# A nanobody on the helices and loops of a HAD phosphatase

The surface covered by this nanobody belonged to a family IIIA HAD phosphatase from Pseudomonadota. Two helical stretches and their neighbouring loops formed it, mixing aliphatic and aromatic side chains with threonines and acidic groups.

Target sequence: MMSALLRFVGIRPTVAPTFARESLPATQRATRWALQRAPRGPVLMLDIDGVLHPGQSGTLIYLPLLETWLRTHPDVDVVISSNWRETHTLDELRNFFSIELRERVIGCTPVLPDCTRLDEILCVVREYGVTQWAALDDRVQEFPDTRRLVATEYLDGLTGESLLQLTRVMWAAP

Starting nanobody (VHH): QVQLQESGGGLVQAGGSLRLSCAASGSVTRKSAMGWYRQAPGKQREFVAISLGDVTLYAGSVKGRFTISRDNAKNTVYLQMNSLEPEDTAVYYCNVITRTGQYWGQGTQVTVSA

Predicted starting complex, target first:
């Protein structure tokens, strides 16, 4: 009973913060994965392809729509969960956002080989004690538990319904 | 391509009302976002309101006083501005976001006298 949950939960102890520690001097091990700061409120786990633009078009055409939602929900911080975090630095990702919103993009989820996107997100949730969050993502198969997922259609991206669901999910009871 | 034609701006005394209109032509659908931004002298352009499907969002400074509405048959978005204050003085811009582009009107001046 307990061992099955701990085996699944045991994946958590192998979360990015512990992986980087063993190859560095003690003083440098503090550079393992972390957000730039702790979330001040609810957290949006943000994908990019199939969300901020249709498919992999790269246009970010819907970023202004997400920004209007962020402006009307000022307590929400953003953590990037997208594969773009593997090809862009945090500063590069921040620079896509309007200047006043950049400081609300506080980091990225860890990259965990052989884990789902939900696993990567849950590392953030558990490490920082996040109680209110939602994921905005098109990859439903990456979420064995979809209760905190606002799913988009890959070829459509963000819609009005997506923003409505994002508000509902973000403040839903755990 | 999308072309936008704004109207309804003008001069009004504090406490008054104005209604802005923006007619869109070209490739605008019900899935397109339509909204309003404004720019006061010496300030950056700021969000006012947006309509996308069943969703409307408002800047905090205008919530309760301004109402965005939309006529999809005419591809026209409206901004009803009530209880106007001098800080509402700005050039108001229509904004449309489609799957392929973002478009702006030329702006219409709203001036609220004390």

All structures and shifts in binding described here came from computation, not experiment. Residues are numbered sequentially along each chain, without an antibody scheme. Each variant was made from the incumbent, the best design up to that point.

## CDR2 along the target helix

The first change, I50S, replaced a CDR2 isoleucine that grazed the target's Leu65 and Thr68. Predicted affinity was far lower. No reliable binding pose emerged, suggesting that the nonpolar bulk of Ile50 mattered more than its light contacts implied.

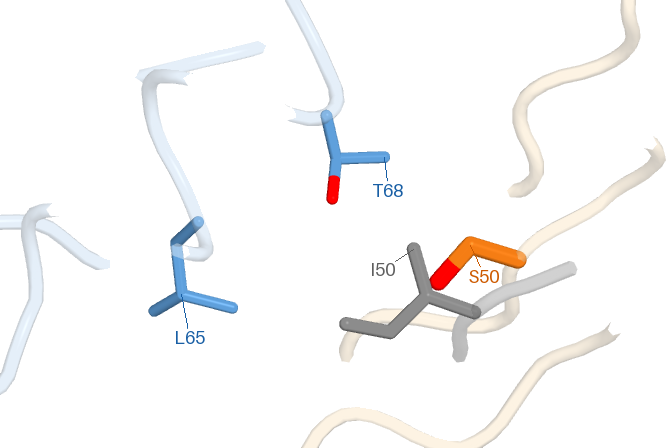
I50S beside target Leu65 and Thr68, with the old side chain in gray, the new one in orange and target residues in blue. Each close-up shows one of several predicted models, with close polar atoms joined by dashes; some don't hold up in repeat predictions, and the text doesn't count them.

L57S/R99G altered two loops. In CDR2, Leu57 had rested on target Thr68 and Trp69. In CDR3, Arg99 had lain against target Pro54, hydrogen-bonded to the Leu155 backbone and formed a salt bridge with Asp156. The modelled interface deteriorated sharply. The binder could not be placed with confidence, and either shortened side chain might have been responsible.

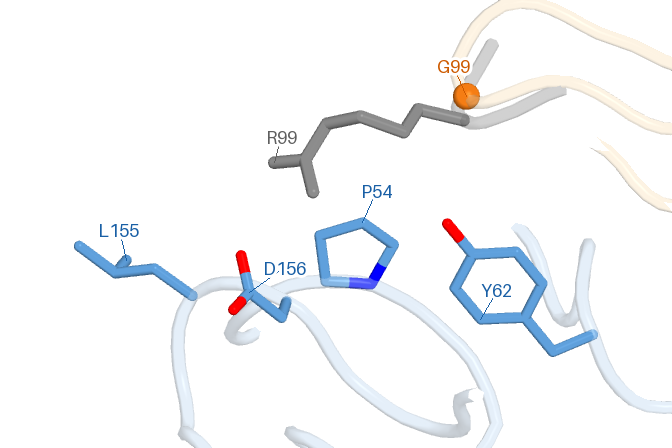
R99G laid onto the earlier pose, near target Pro54, Tyr62, Leu155 and Asp156.

T98K/R99K replaced the same arginine together with Thr98, which brushed target Ile61 and Tyr62. Predicted affinity increased, and this variant became the incumbent. Lys98 made the same glancing contacts, while Lys99, still long and cationic, kept the packing, hydrogen bond and salt bridge. The contacts did not explain the gain, and neither change could be credited alone.

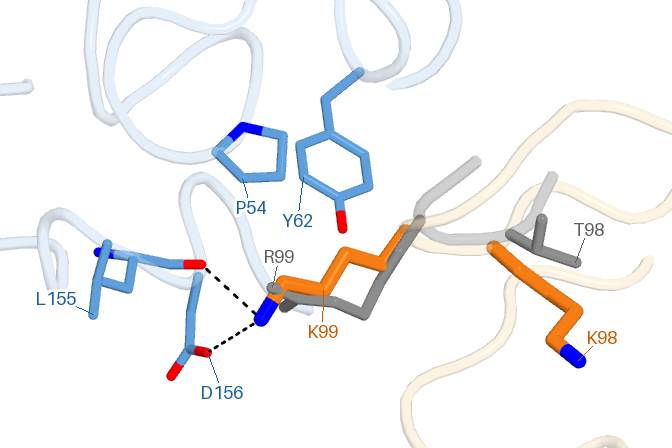
T98K/R99K with target Pro54, Tyr62, Leu155 and Asp156.

## CDR3, CDR2 and the surface around target Leu65

In I97H/G101A, the binder gave up an isoleucine seated on target Tyr62, Pro64 and Leu65, and a glycine just touching Ile61. Predicted affinity decreased steeply. No dependable pose remained. Histidine may have been too polar for that patch, or alanine may have strained the loop.

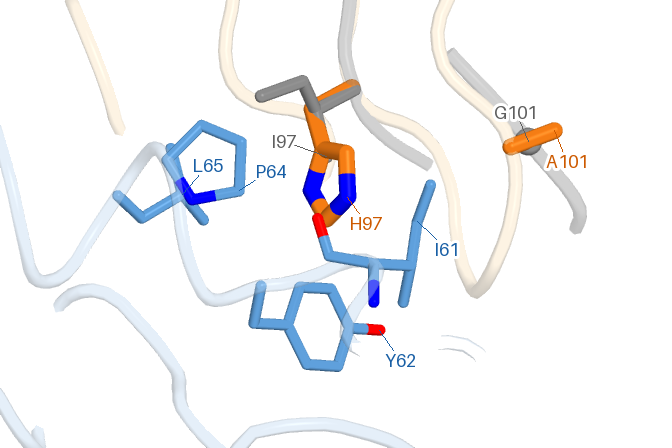
I97H/G101A superimposed on the earlier pose, with target Ile61, Tyr62, Pro64 and Leu65.

K99T exchanged the lysine that reached target Pro54, the Leu155 backbone and Asp156. The result was a much lower predicted affinity and an uncertain placement. Short, neutral threonine probably could not span the distance that lysine and arginine had covered.

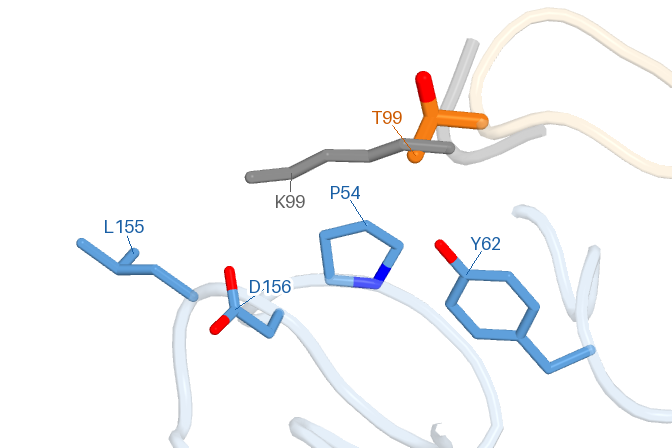
K99T near target Pro54, Tyr62, Leu155 and Asp156.

I50V took one carbon from the side chain skimming target Leu65 and Thr68. The modelled interface deteriorated, though less than with serine. Val50 skimmed the same pair, so the contacts offered no explanation; looser packing within the binder was one possibility.

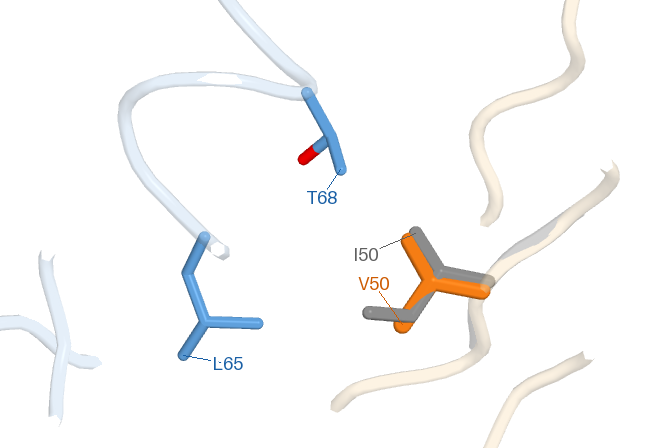
I50V next to target Leu65 and Thr68.

I97W/K99T put tryptophan where isoleucine had met target Tyr62, Pro64 and Leu65, and again replaced the lysine paired with target Asp156. Predicted affinity was far lower, with no convincing pose. Because K99T alone had been enough for such a loss, little could be inferred about tryptophan.

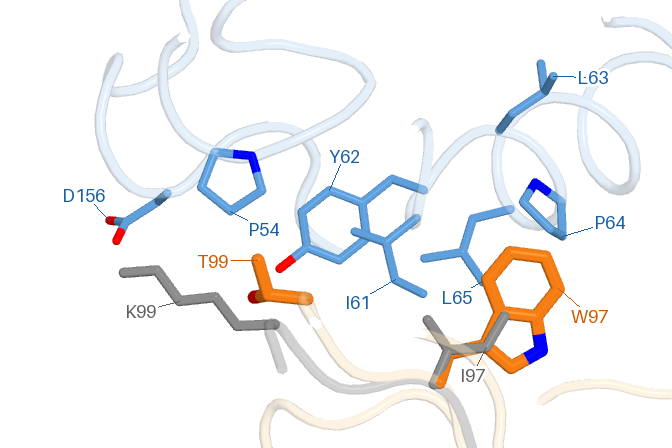
I97W/K99T laid onto the earlier pose, with target Pro54, Ile61 through Leu65, and Asp156.

L57N/Y58N introduced two amides into CDR2. In the incumbent, Leu57 leaned on target Thr68 and Thr72, and Tyr58 just reached Thr72. The modelled interface deteriorated severely, leaving the pose unresolved. Loss of nonpolar cover over the helix was a plausible cause, although the two changes could not be separated.

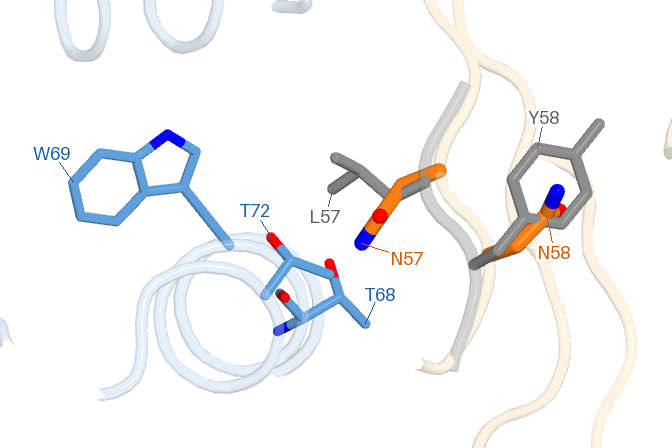
L57N/Y58N overlaid on the earlier pose, beside target Thr68, Trp69 and Thr72.

I97D changed only the isoleucine lying on target Tyr62, Pro64 and Leu65. A large decrease in predicted affinity followed, and no clear pose was found. A carboxylate there would probably have had to shed water without gaining a compensating partner.

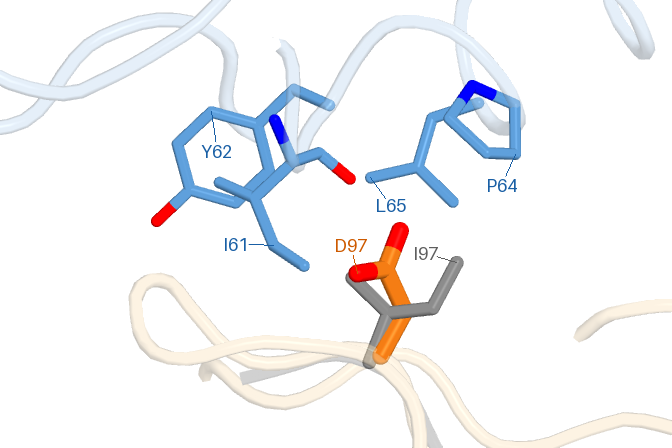
I97D set onto the earlier pose, with target Ile61, Tyr62, Pro64 and Leu65.

With G101R, a long, charged side chain replaced the glycine that grazed target Ile61. Predicted affinity was much lower. The binder had no settled position, perhaps because arginine lacked room or because CDR3 needed the backbone freedom of glycine.

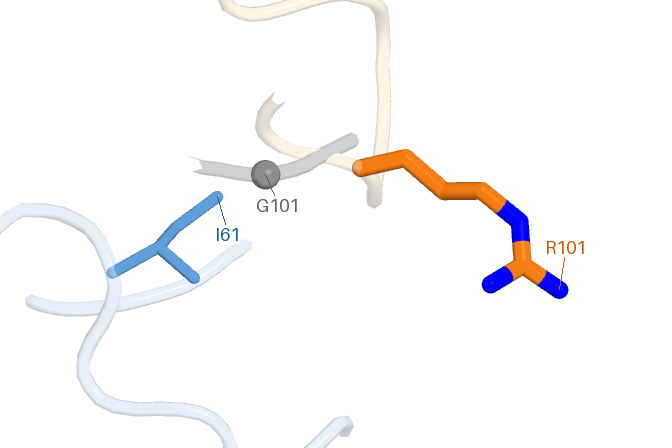
G101R beside target Ile61.

D54Y/K99R replaced a CDR2 aspartate at the edge of target Leu164 and restored arginine where lysine engaged target Pro54, Leu155 and Asp156. Predicted affinity decreased greatly, and the pose became unreliable. Arg99 had made those contacts in the starting design, which cast suspicion on Tyr54, but arginine might also have behaved differently beside the binder's Lys98.

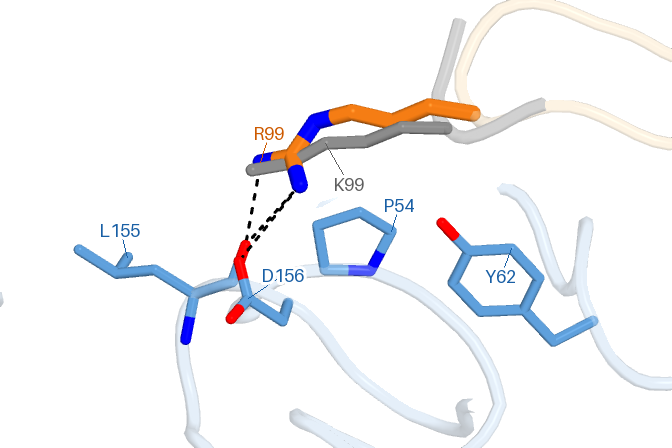
K99R with target Pro54, Tyr62, Leu155 and Asp156.

I50Y placed an aromatic ring where isoleucine lightly met target Leu65 and Thr68. The modelled interface deteriorated drastically, with no trustworthy pose. Taken with serine and valine, tyrosine suggested a space closely matched to the size and shape of isoleucine.

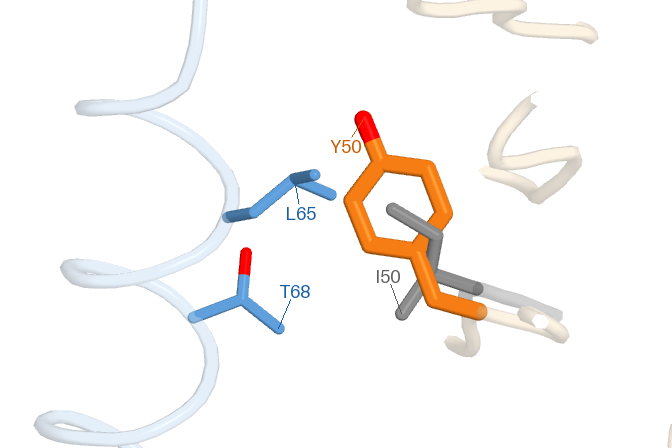
I50Y near target Leu65 and Thr68.

D54N/I97L neutralized the aspartate bordering target Leu164 and swapped the isoleucine on target Tyr62, Pro64 and Leu65 for its isomer. Predicted affinity was far lower, and the placement was in doubt. The lost charge, the shifted branch point or both may have mattered, modest as each change was chemically.

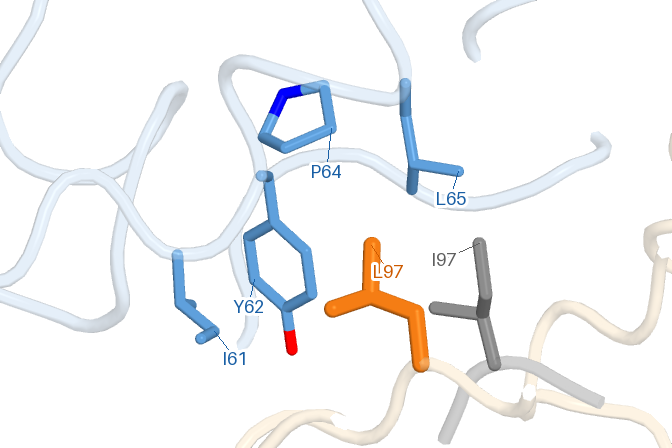
I97L against target Ile61, Tyr62, Pro64 and Leu65.

## CDR2 between the target helices

L52F enlarged a CDR2 leucine that lay over target Thr159 and Gly160. The modelled interface improved, making this variant the incumbent. Phe52 kept both contacts and added target Leu65, Leu158 and Leu163. The binder's Ile50 also settled against Leu65, and its Val55 against Leu163. The broad ring probably bridged nonpolar groups from both helical regions, with the target's glycine allowing a close approach.

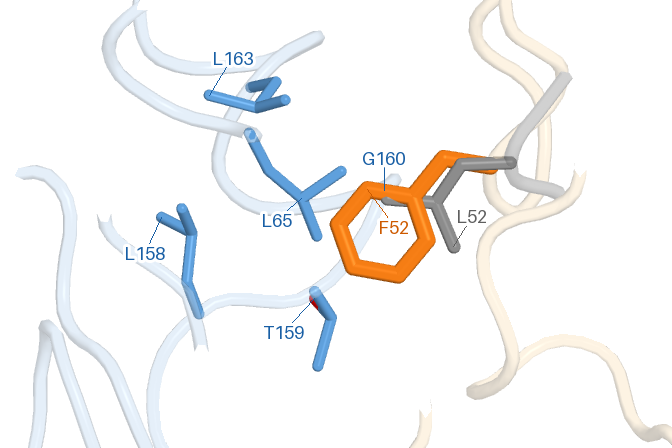
L52F among target Leu65, Leu158, Thr159, Gly160 and Leu163.

L57M substituted an unbranched side chain for the leucine then resting on target Thr68 and Trp69. Predicted affinity was essentially unchanged, and the incumbent stayed. Met57 covered the same two residues, apparently supplying an equivalent nonpolar surface.

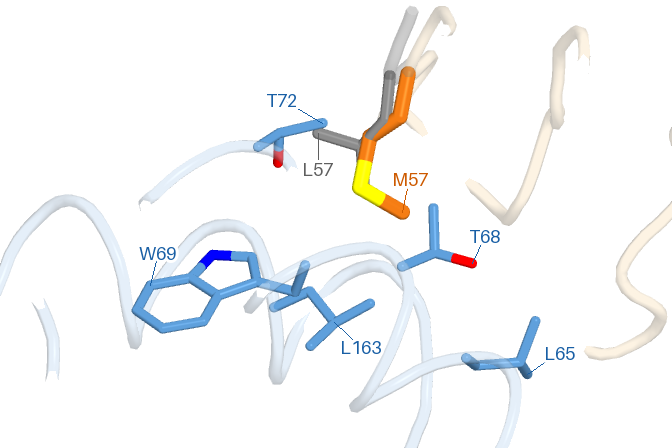
L57M with target Leu65, Thr68, Trp69, Thr72 and Leu163.

V55L lengthened a valine in contact with target Leu163 and Leu164. Predicted affinity was higher, and the change was carried forward. Leu55 held both leucines and also reached target Gly160. Fuller coverage of this helix seemingly outweighed two losses elsewhere, as the binder's Ile50 eased away from target Leu65 and its Leu57 from Trp69.

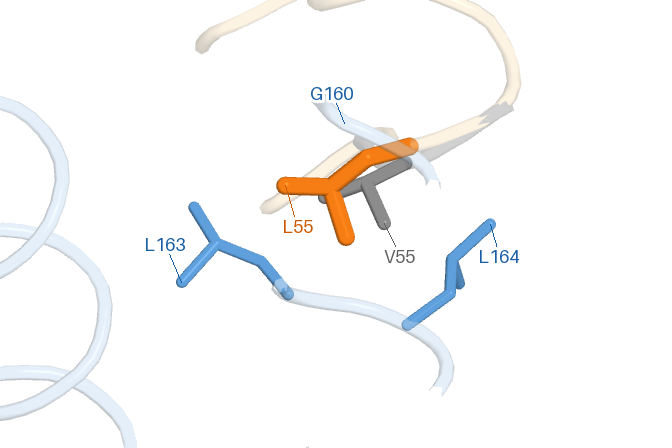
V55L beside target Gly160, Leu163 and Leu164.

## The flanks at target Ile61 and Thr68

G101R/Q102I replaced the glycine near target Ile61 and a glutamine that brushed Ile61 and Pro64. The modelled interface deteriorated greatly, and no credible pose survived. G101R alone had done the same in an earlier incumbent, so arginine was the likely cause, and Ile102 did not rescue it.

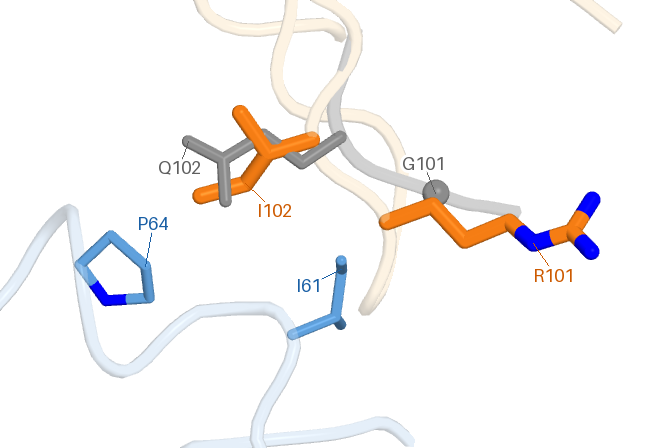
G101R/Q102I laid onto the earlier pose, near target Ile61 and Pro64.

L57Q put a polar amide in place of the leucine lying against target Thr68. Predicted affinity decreased sharply. Gln57 made no consistent contact with the target, and the binder shifted position. Since similarly sized methionine had been tolerated, polarity was a likelier cause than size.

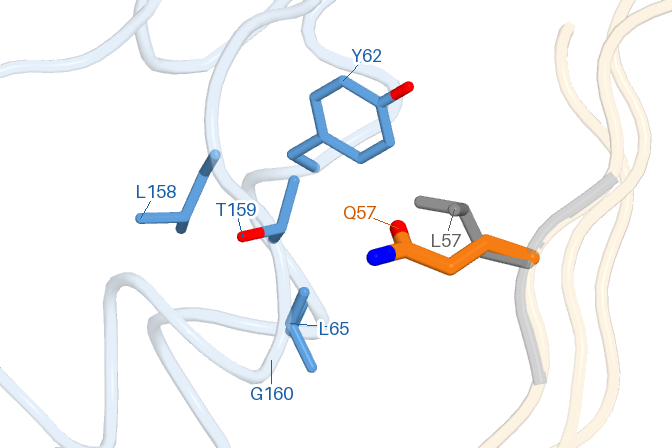
L57Q with the old binder laid onto the new pose, showing target Tyr62, Leu65, Leu158, Thr159 and Gly160.

## The interface as a whole

The best design carried L52F/V55L/T98K/R99K. Its predicted affinity was far higher than that of the starting nanobody, and its interface was modelled with confidence.

Final sequence: QVQLQESGGGLVQAGGSLRLSCAASGSVTRKSAMGWYRQAPGKQREFVAISFGDLTLYAGSVKGRFTISRDNAKNTVYLQMNSLEPEDTAVYYCNVIKKTGQYWGQGTQVTVSA

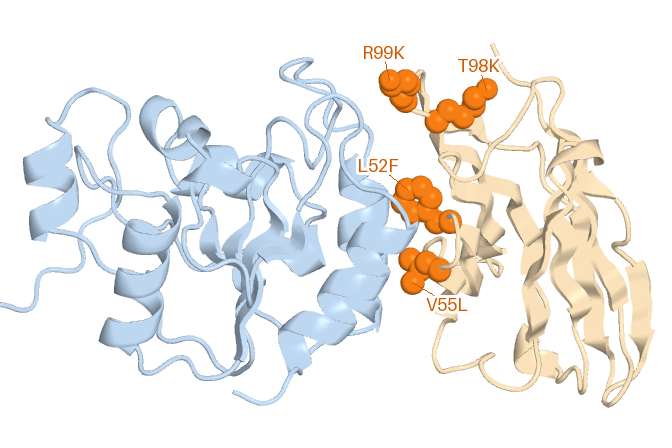
The whole final complex, with the target in pale blue, the binder in pale orange and side chains that differ from the start as orange spheres.

The predictions favored a largely nonpolar binder face, carried by three side chains. Aromatic Phe52 spanned target Leu65 and the region from Leu158 to Leu163. Aliphatic Leu55 covered target Gly160, Leu163 and Leu164, while Ile97 lay across target Ile61, Tyr62, Pro64 and Leu65. In support, the models preferred isoleucine at binder position 50 and leucine or methionine at 57. The binder's Ala33 and Phe47, never varied, rested on target Leu65 and Thr68 respectively.

Near target Pro54 and Asp156, the predictions favored long, positively charged side chains, with lysines at binder positions 98 and 99. In the final model, Lys99 retained only its packing against Pro54, and Lys31 of CDR1 supplied the salt bridge to Asp156. The binder's Asp54 sat near the like-charged target Glu161, yet both variants that replaced it, each with a second change, had much lower predicted affinity.

The changes to avoid, as modelled, were polar residues at binder position 57, an acid at 97, a short neutral residue at 99, arginine in place of Gly101, and either shrinking or enlarging Ile50.